Interviewer: The target is a DUF1795 domain-containing protein from Bacteroidota: MMAQVKFTSPLGNFKATFPGTPEYSNSDVDISDGTTKLHMFLFTSDAGHVYLSACANYPDSYLSSESDRNTFLENAVEGFFGELAIAPGNRVNVKSGKYKGLEYRGQNETYSVIYRVYIAKNTVFQIGILSNGGYIDAKSAKAFFKSFKITI

The starting minibinder is: MGEKLRILFKKLKEELEKHPEESEEEKKKLELAFLNAYIALVVITKLAGASEEEQEELMEEYFDLMIKRHYEGTSETVLEFLERKEKEEKQ

Modelled complex:
Amino acid sequence: MMAQVKFTSPLGNFKATFPGTPEYSNSDVDISDGTTKLHMFLFTSDAGHVYLSACANYPDSYLSSESDRNTFLENAVEGFFGELAIAPGNRVNVKSGKYKGLEYRGQNETYSVIYRVYIAKNTVFQIGILSNGGYIDAKSAKAFFKSFKITI
Amino acid sequence: MGEKLRILFKKLKEELEKHPEESEEEKKKLELAFLNAYIALVVITKLAGASEEEQEELMEEYFDLMIKRHYEGTSETVLEFLERKEKEEKQ
């Protein structure tokens, strides 16, 4: 039996309920217009699902206009799904409080994925569940994504 | 893993300097594609039970292939790369 864990990011920027305690890692990344730190919170369930919450702050030059923000969101989706060899399904507009995001779902012979990306101020959040060889249970997915709150 | 990603992005920046014909917009797009590829690879290898050391080794090799993919037009995905590596380990 897997215990639900009400997790508060040590960065103070999100809360979410994972089906167990996520592992945390971070990486510094030098990018064209500055530096960011990619924070990743991952939990792998016994059912073969990875629950992901990742975030990074980006310089204003990446996110200063609505057009820049939309391009960033589209590029994130294309990059993530392209590397999985999964065609993303229909875009669904979602929210975490006042912060807008996009949700995509998809699958191939190997994986099923539910993926969201949000921009809150200069922070990009990437949230998802990936399953190896099985469907992602709709109730479990709804519970995870409903629990996710951006707190900045 | 944090030290590895920083090193890999340093290599990417050095490669970008060899291509001054690319616009700043193109460079930013490529950086974000690499970051998302990194996230995807970490998740997939975690599902497969890879150790942190195994993930770091795969990341370095895959970043080199991503650079080749971008400039030479090859199209190997993370899934195809991992399948190829699995076959190589069984020899």

How does it sit?

Designer: Helix 2 lies across the target's strands and helices, helix 1 rests by target Val29, and helices 3 and 4 meet target Glu83. All structures and outcomes here are computed, not measured.

Interviewer: First comes A40G+L47F. Binder Ala40 touches target Phe80, and binder Leu47 a patch including target Val50, Tyr111 and Leu130. Does this at least match the start?

Designer: No, it is predicted to fall short. Gly40 only grazes target Phe80, while Phe47 occupies much the same patch. Glycine may cost packing and helix stability, or the ring may be too bulky.

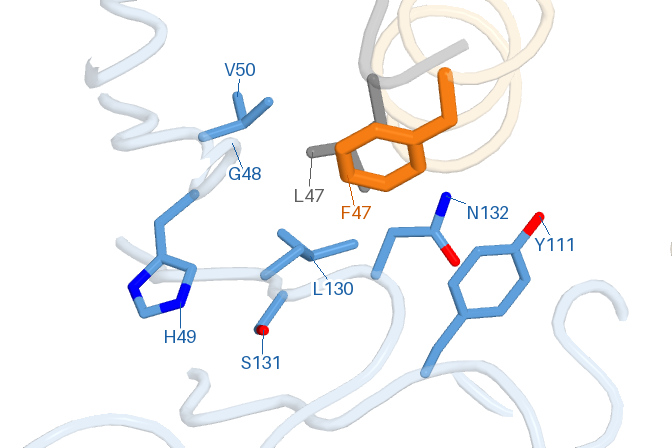
L47F by target Val50, Tyr111 and Leu130, with the old side chain gray, the new orange and target residues blue. In every panel, a dashed line is a polar contact in that particular model; the text goes by what most predictions agree on, which may be fewer bonds.

Interviewer: In E31D+N36L, binder Glu31 starts out hydrogen-bonded to target Ser32 and Tyr62, and binder Asn36 to target Gln126. A better binder or a worse one?

Designer: Neither; it is predicted to stay comparable, so we keep the start. Asp31 preserves its hydrogen bonds. Leu36 loses the bond to target Gln126, perhaps offset by new contacts at target Glu83.

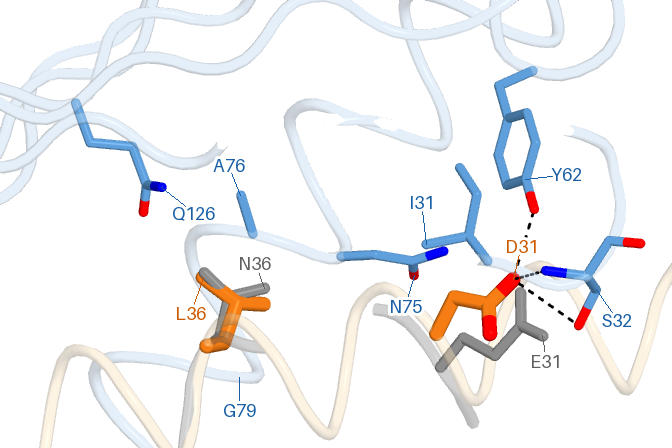
E31D+N36L with target Ser32, Tyr62, Ala76 and Gln126.

Interviewer: E31R+A37T+I39L changes that same Glu31, plus Ala37 against target Glu83 and Ile39 against target Leu38, Met40 and Phe80. True or false: binding strengthens.

Designer: False; predicted binding gets far weaker. Arg31 loses the hydrogen bonds that both acidic residues make, a plausible cause. Thr37 still touches target Glu83, but Leu39 shifts toward target Leu52 and could contribute.

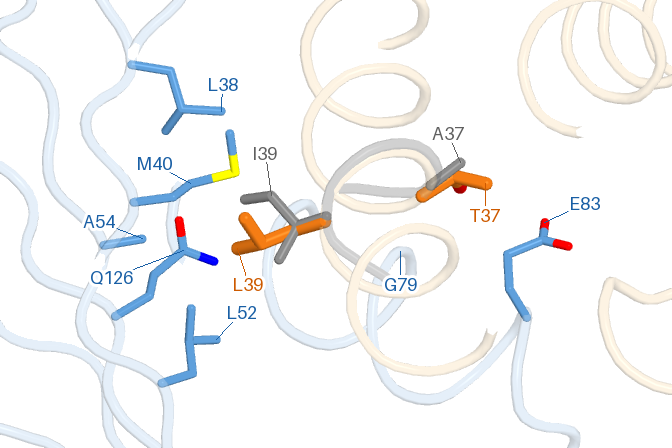
I39L+A37T with target Leu38, Met40, Leu52 and Glu83.

Interviewer: What's K28Y+L35I+L79M likely to do to binding? Lys28 pairs with target Asp33, Leu35 touches target Val29 and Tyr58, and Leu79 target Ala85 and Tyr111.

Designer: Diminish it, the predictions say. Ile35 keeps its partners and Met79 finds additional ones, but Tyr28, lying against target Tyr62, gives up the salt bridge. That loss may be the cost.

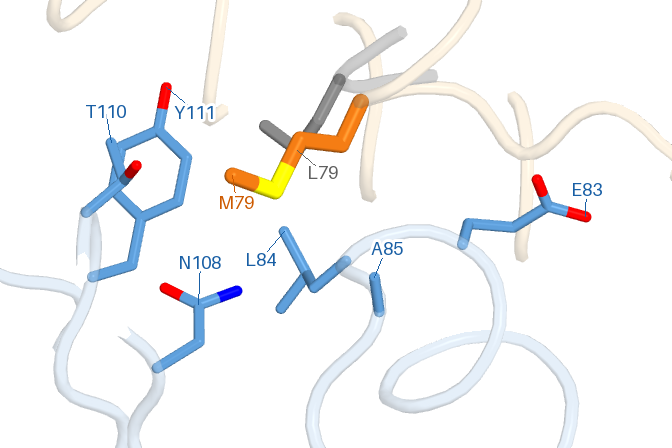
L79M with target Leu84, Asn108 and Tyr111.

Interviewer: In G2E+K27S+A37F, Gly2 grazes target Ser27, Lys27 has no lasting contact, and Ala37 meets target Glu83. I need something as good as the running best. Does this qualify?

Designer: No, it is predicted to fall short. Glu2 settles against target Ser25 through Ser27, and Phe37 stays on target Glu83. Binder Ala40 leaves target Phe80, so the ring may be lifting the helix.

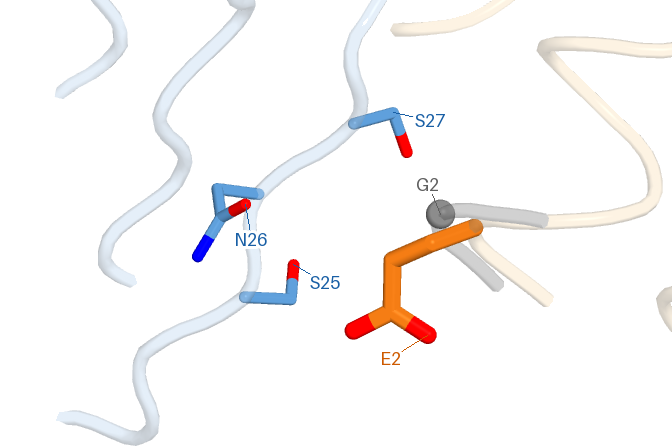
G2E with target Ser25, Asn26 and Ser27.

Interviewer: N36Q+V78R replaces Asn36, bonded to target Gln126, and Val78, resting on target Glu83. Better or worse?

Designer: Neither; modelled binding stays comparable. Gln36 keeps its bond, and the new side chains add hydrogen bonds to the backbones of target Ala76 and Gly82. Lost packing on target Tyr58 and Tyr111 may cancel the gain.

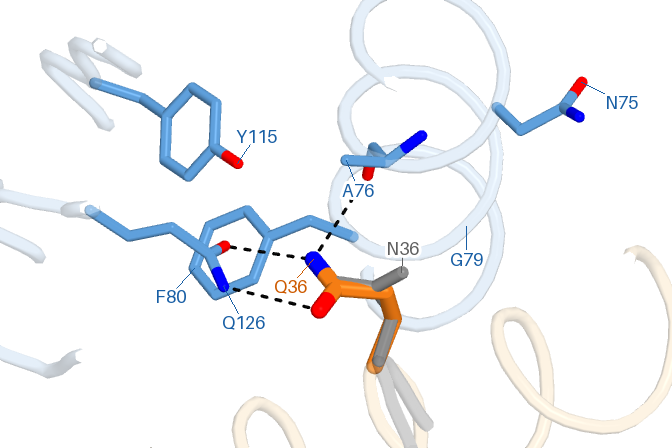
N36Q with target Ala76, Gly79 and Gln126.

Interviewer: True or false: R6Y+F9R+K46R strengthens binding. Arg6 touches target Asp28, Phe9 covers target Val29, and Lys46 pairs with target Glu23.

Designer: False; computed binding is much weaker. Arg9 gains salt bridges to target Asp28 and Asp30, and Arg46 keeps its own, but Tyr6 disengages and binder Leu5 leaves target Val29. Exposed charge pairs may be poor replacements for hydrophobic packing.

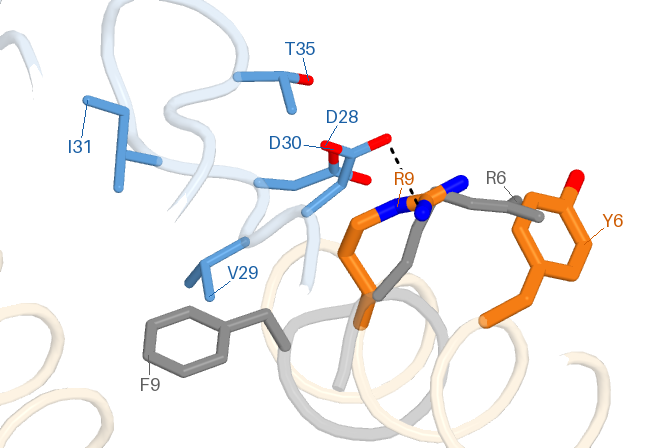
F9R+R6Y with target Asp28, Val29 and Asp30.

Interviewer: What's K46T+L79K likely to do? Lys46 has that bridge to target Glu23, and Leu79 lies on target Ala85 and Tyr111.

Designer: Likely nothing, by prediction, so the start remains the running best. Thr46 loses its bridge, while Lys79 forms one with target Glu109 and bonds backbone to backbone with target Glu83. These may balance, or each may matter little.

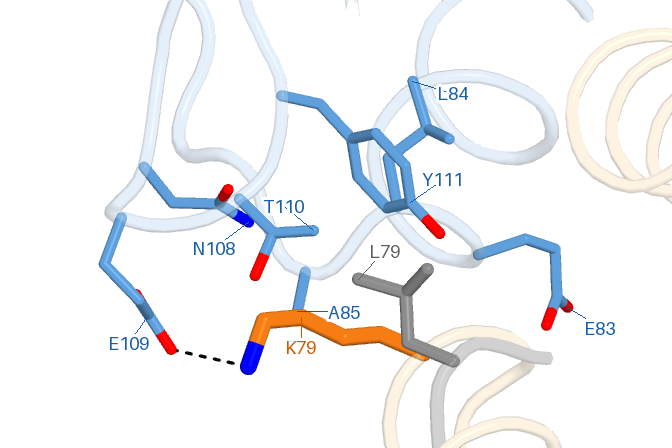
L79K with target Glu83, Glu109 and Tyr111.

Interviewer: I44A+L47A replaces Ile44, against target Leu84 and Tyr111, and Leu47, on the patch around target Val50. Does it clear the bar of the running best?

Designer: Yes, it is predicted to surpass it, and becomes the running best. Ala44 still touches target Tyr111, while Ala47 hardly reaches its patch. Binder Ala40 gains target Leu84 and binder Thr77 gains target Glu83, suggesting that smaller side chains let the binder seat better.

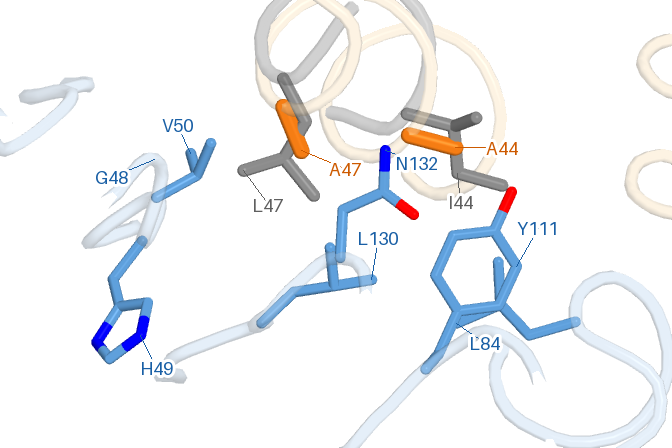
L47A+I44A with target Val50, Leu84, Tyr111 and Leu130.

Interviewer: On that background, R69K+L79A changes Arg69, paired with target Glu83, and Leu79, now touching target Leu84, Ala85, Thr110 and Tyr111. Better or worse?

Designer: Neither; expected binding is comparable, and the substitutions are left behind. Lys69 loses the bridge, while Ala79 retains only target Leu84 and the backbone bond to target Glu83. The lost contacts appear dispensable here.

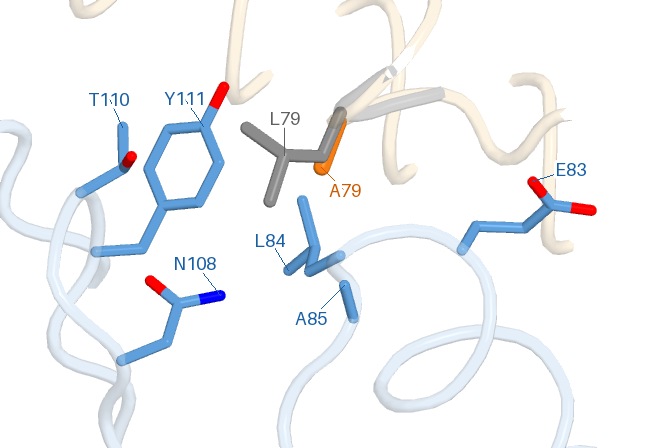
L79A with target Glu83, Leu84 and Tyr111.

Interviewer: True or false: K28M+K29Y+K46P strengthens binding. Lys28 pairs with target Asp33, Lys29 brushes target Asn75, and Lys46 pairs with target Glu23.

Designer: False; predicted binding drops sharply. Met28 rests on target Tyr62 and Tyr29 on target Thr71, but both salt bridges vanish. Proline, lacking a backbone amide hydrogen, probably also disturbs helix 2.

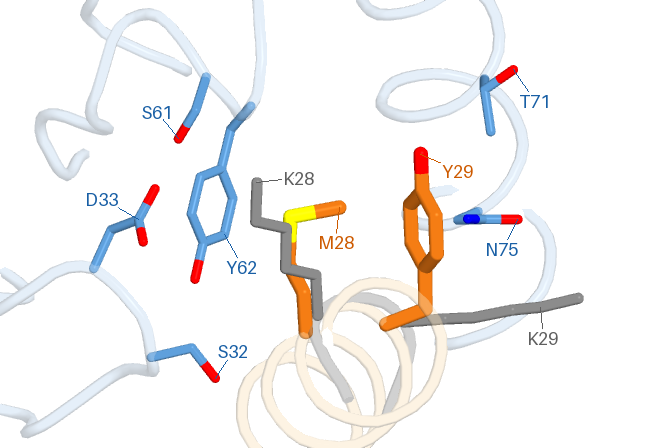
K28M+K29Y with target Asp33, Tyr62 and Thr71.

Interviewer: What's Y38F+V78A+L79K likely to do? Tyr38 touches target Leu38 and Met40. Val78 and Leu79 bond through their backbones to target Glu83, with Leu79 also against target Tyr111.

Designer: Enhance binding, the predictions say, making this the running best. Phe38 has no lasting contact, the backbone bonds persist, and Lys79 pairs with target Glu109. That bridge may help, but it brings no net gain alongside K46T, so no single substitution earns the credit.

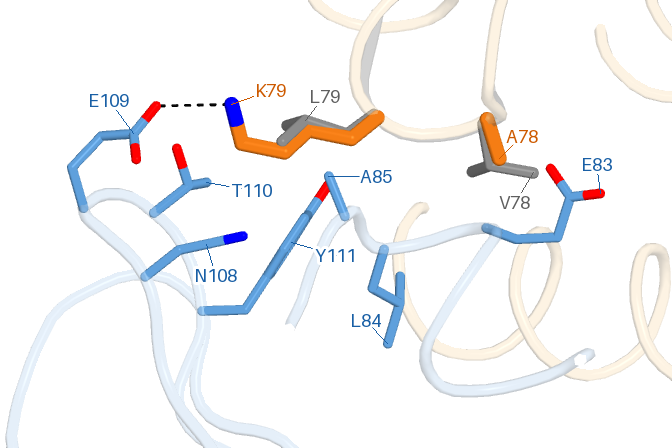
L79K+V78A with target Glu83, Glu109 and Tyr111.

Interviewer: N36I+A47V+A78G alters Asn36, bonded to target Gln126, Ala47, skimming target Val50, and Ala78, bonded to target Glu83. Does it at least equal the running best?

Designer: No, it is predicted to fall short, and the binder docks differently. Ile36 lands by target Val50 and Leu52, Val47 by target Phe72, and Gly78 at target Pro22. With everything moved, the contacts cannot single out a cause.

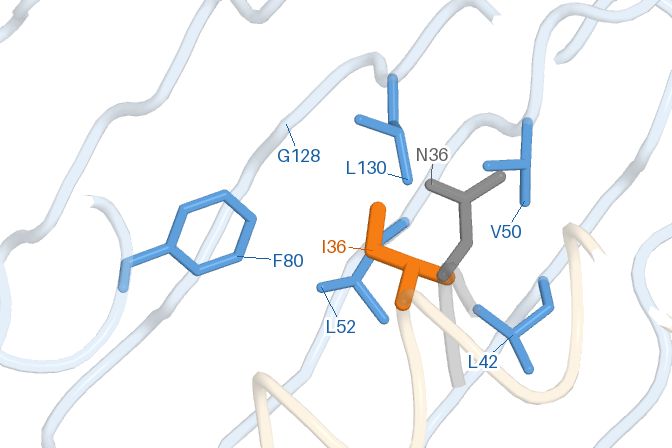
N36I with target Val50, Leu52 and Phe80, the old binder laid onto the new pose.

Interviewer: Is R6E+V42I+K46A better or worse? Arg6 touches target Asp28, Val42 touches target Met40, and Lys46 pairs with target Glu23.

Designer: Neither; modelled binding stays comparable, and the running best stands. Ile42 keeps target Met40, Glu6 sits near the like charge of target Asp28, and Ala46 loses the bridge. These charges seem to count for little.

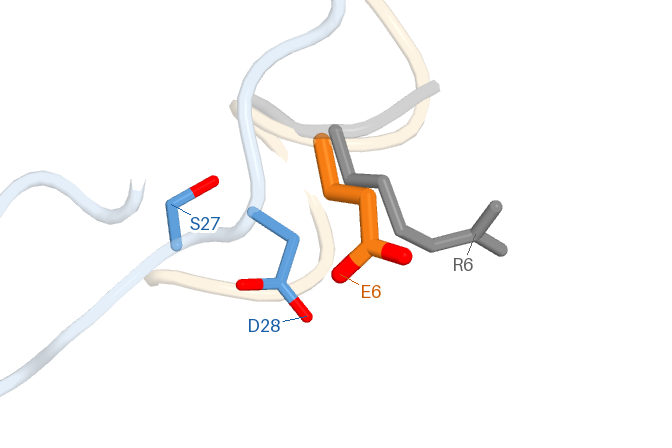
R6E with target Ser27 and Asp28.

Interviewer: True or false: A44F+L82I strengthens binding. Ala44 touches target Tyr111, which binder Leu82 only brushes.

Designer: False; computed binding is far weaker. Ile82 remains marginal, while Phe44 adds target Leu84 and Leu130. Binder Tyr62 loses its packing against target Glu83, so the ring may prop the surfaces apart despite making more contacts itself.

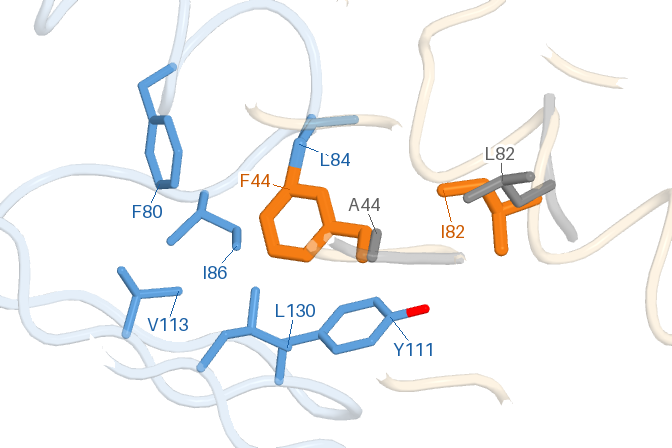
A44F+L82I with target Leu84, Tyr111 and Leu130.

Interviewer: What's A44M+R69I likely to do, with Ala44 on target Tyr111 and Arg69 paired with target Glu83?

Designer: Greatly diminish predicted binding. Met44 adds target Leu84, and Ile69 loses the bridge. Since losing that bridge is tolerated in the R69K round, bulk at position 44 is the likelier cause, though isoleucine could carry its own cost.

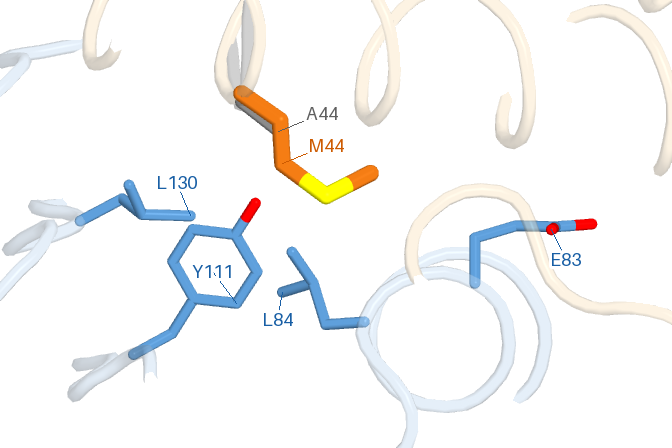
A44M with target Leu84 and Tyr111.

Interviewer: In M1L+L32Q+A37M, Met1 grazes target Ser27, Leu32 nestles among target Tyr58, Tyr62 and Phe72, and Ala37 meets target Glu83. Does this clear the bar?

Designer: No, it is expected to fall short. Leu1 sits free and Met37 stays on target Glu83. Gln32 hydrogen-bonds to target Asn75 and the Phe72 backbone but leaves both tyrosines. A polar amide probably suits that aromatic pocket poorly.

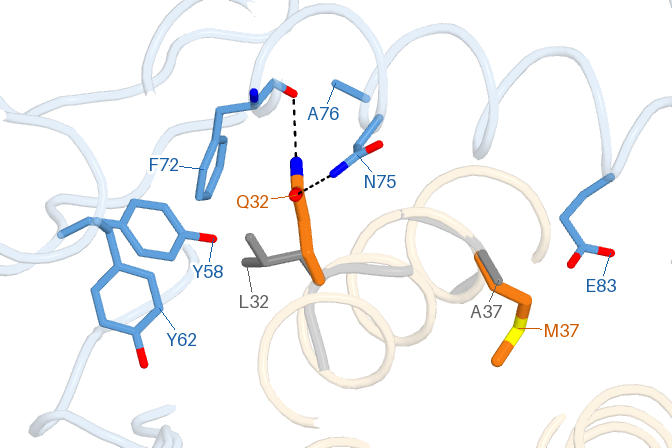
L32Q+A37M with target Tyr58, Phe72, Asn75 and Glu83.

Interviewer: Is M1S+E24L+K79P better or worse? Met1 and Glu24 scarcely reach the target, while Lys79 pairs with target Glu109 and bonds to the backbone of target Glu83.

Designer: A worse binder, by prediction. Ser1 and Leu24 remain peripheral. Pro79 keeps some packing but can form neither the bridge nor that backbone bond, which likely explains the decline.

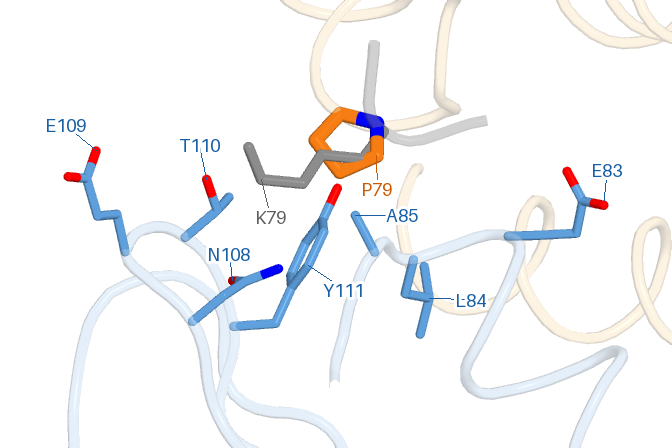
K79P with target Glu83, Glu109 and Tyr111.

Interviewer: Which design comes out best overall?

Designer: The one carrying Y38F+I44A+L47A+V78A+L79K, predicted to bind far better than the start, with a confidently modelled interface: MGEKLRILFKKLKEELEKHPEESEEEKKKLELAFLNAFIALVVATKAAGASEEEQEELMEEYFDLMIKRHYEGTSETAKEFLERKEKEEKQ

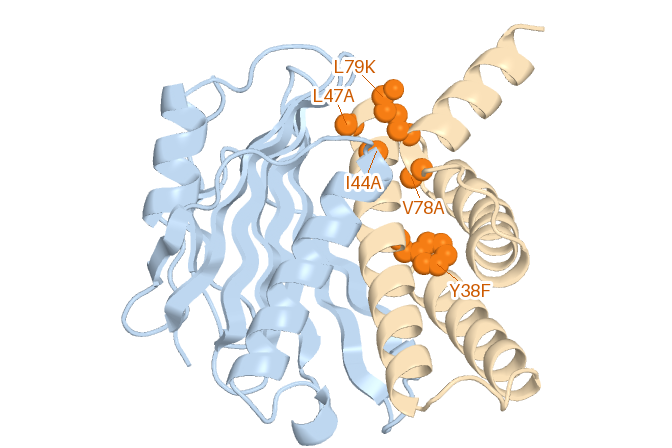
The final complex, target pale blue and binder pale orange, with side chains that differ from the start as orange spheres.

Interviewer: What does this target want from a binder?

Designer: The substitutions come in groups, so individual preferences are inferences. The predictions favor a closely seated helix 2, with hydrophobic Leu32, Leu35, Ile39 and Val43 covering the surface from target Tyr58 and Phe72 to target Leu130, and small alanines at binder positions 37, 40, 44 and 47. On helix 1, they favor Phe9 over target Val29.

Around that core, they favor Lys28 facing target Asp33, an acidic residue at 31 for target Ser32 and Tyr62, and backbone bonds from binder positions 78 and 79 to target Glu83, with Lys79 reaching target Glu109. The salt bridges from binder positions 46 and 69 look optional.

They disfavor bulk at binder position 44 most clearly. Arginine at 9 or 31, glutamine at 32, and proline at 46 or 79 also appear only in designs predicted to bind more weakly.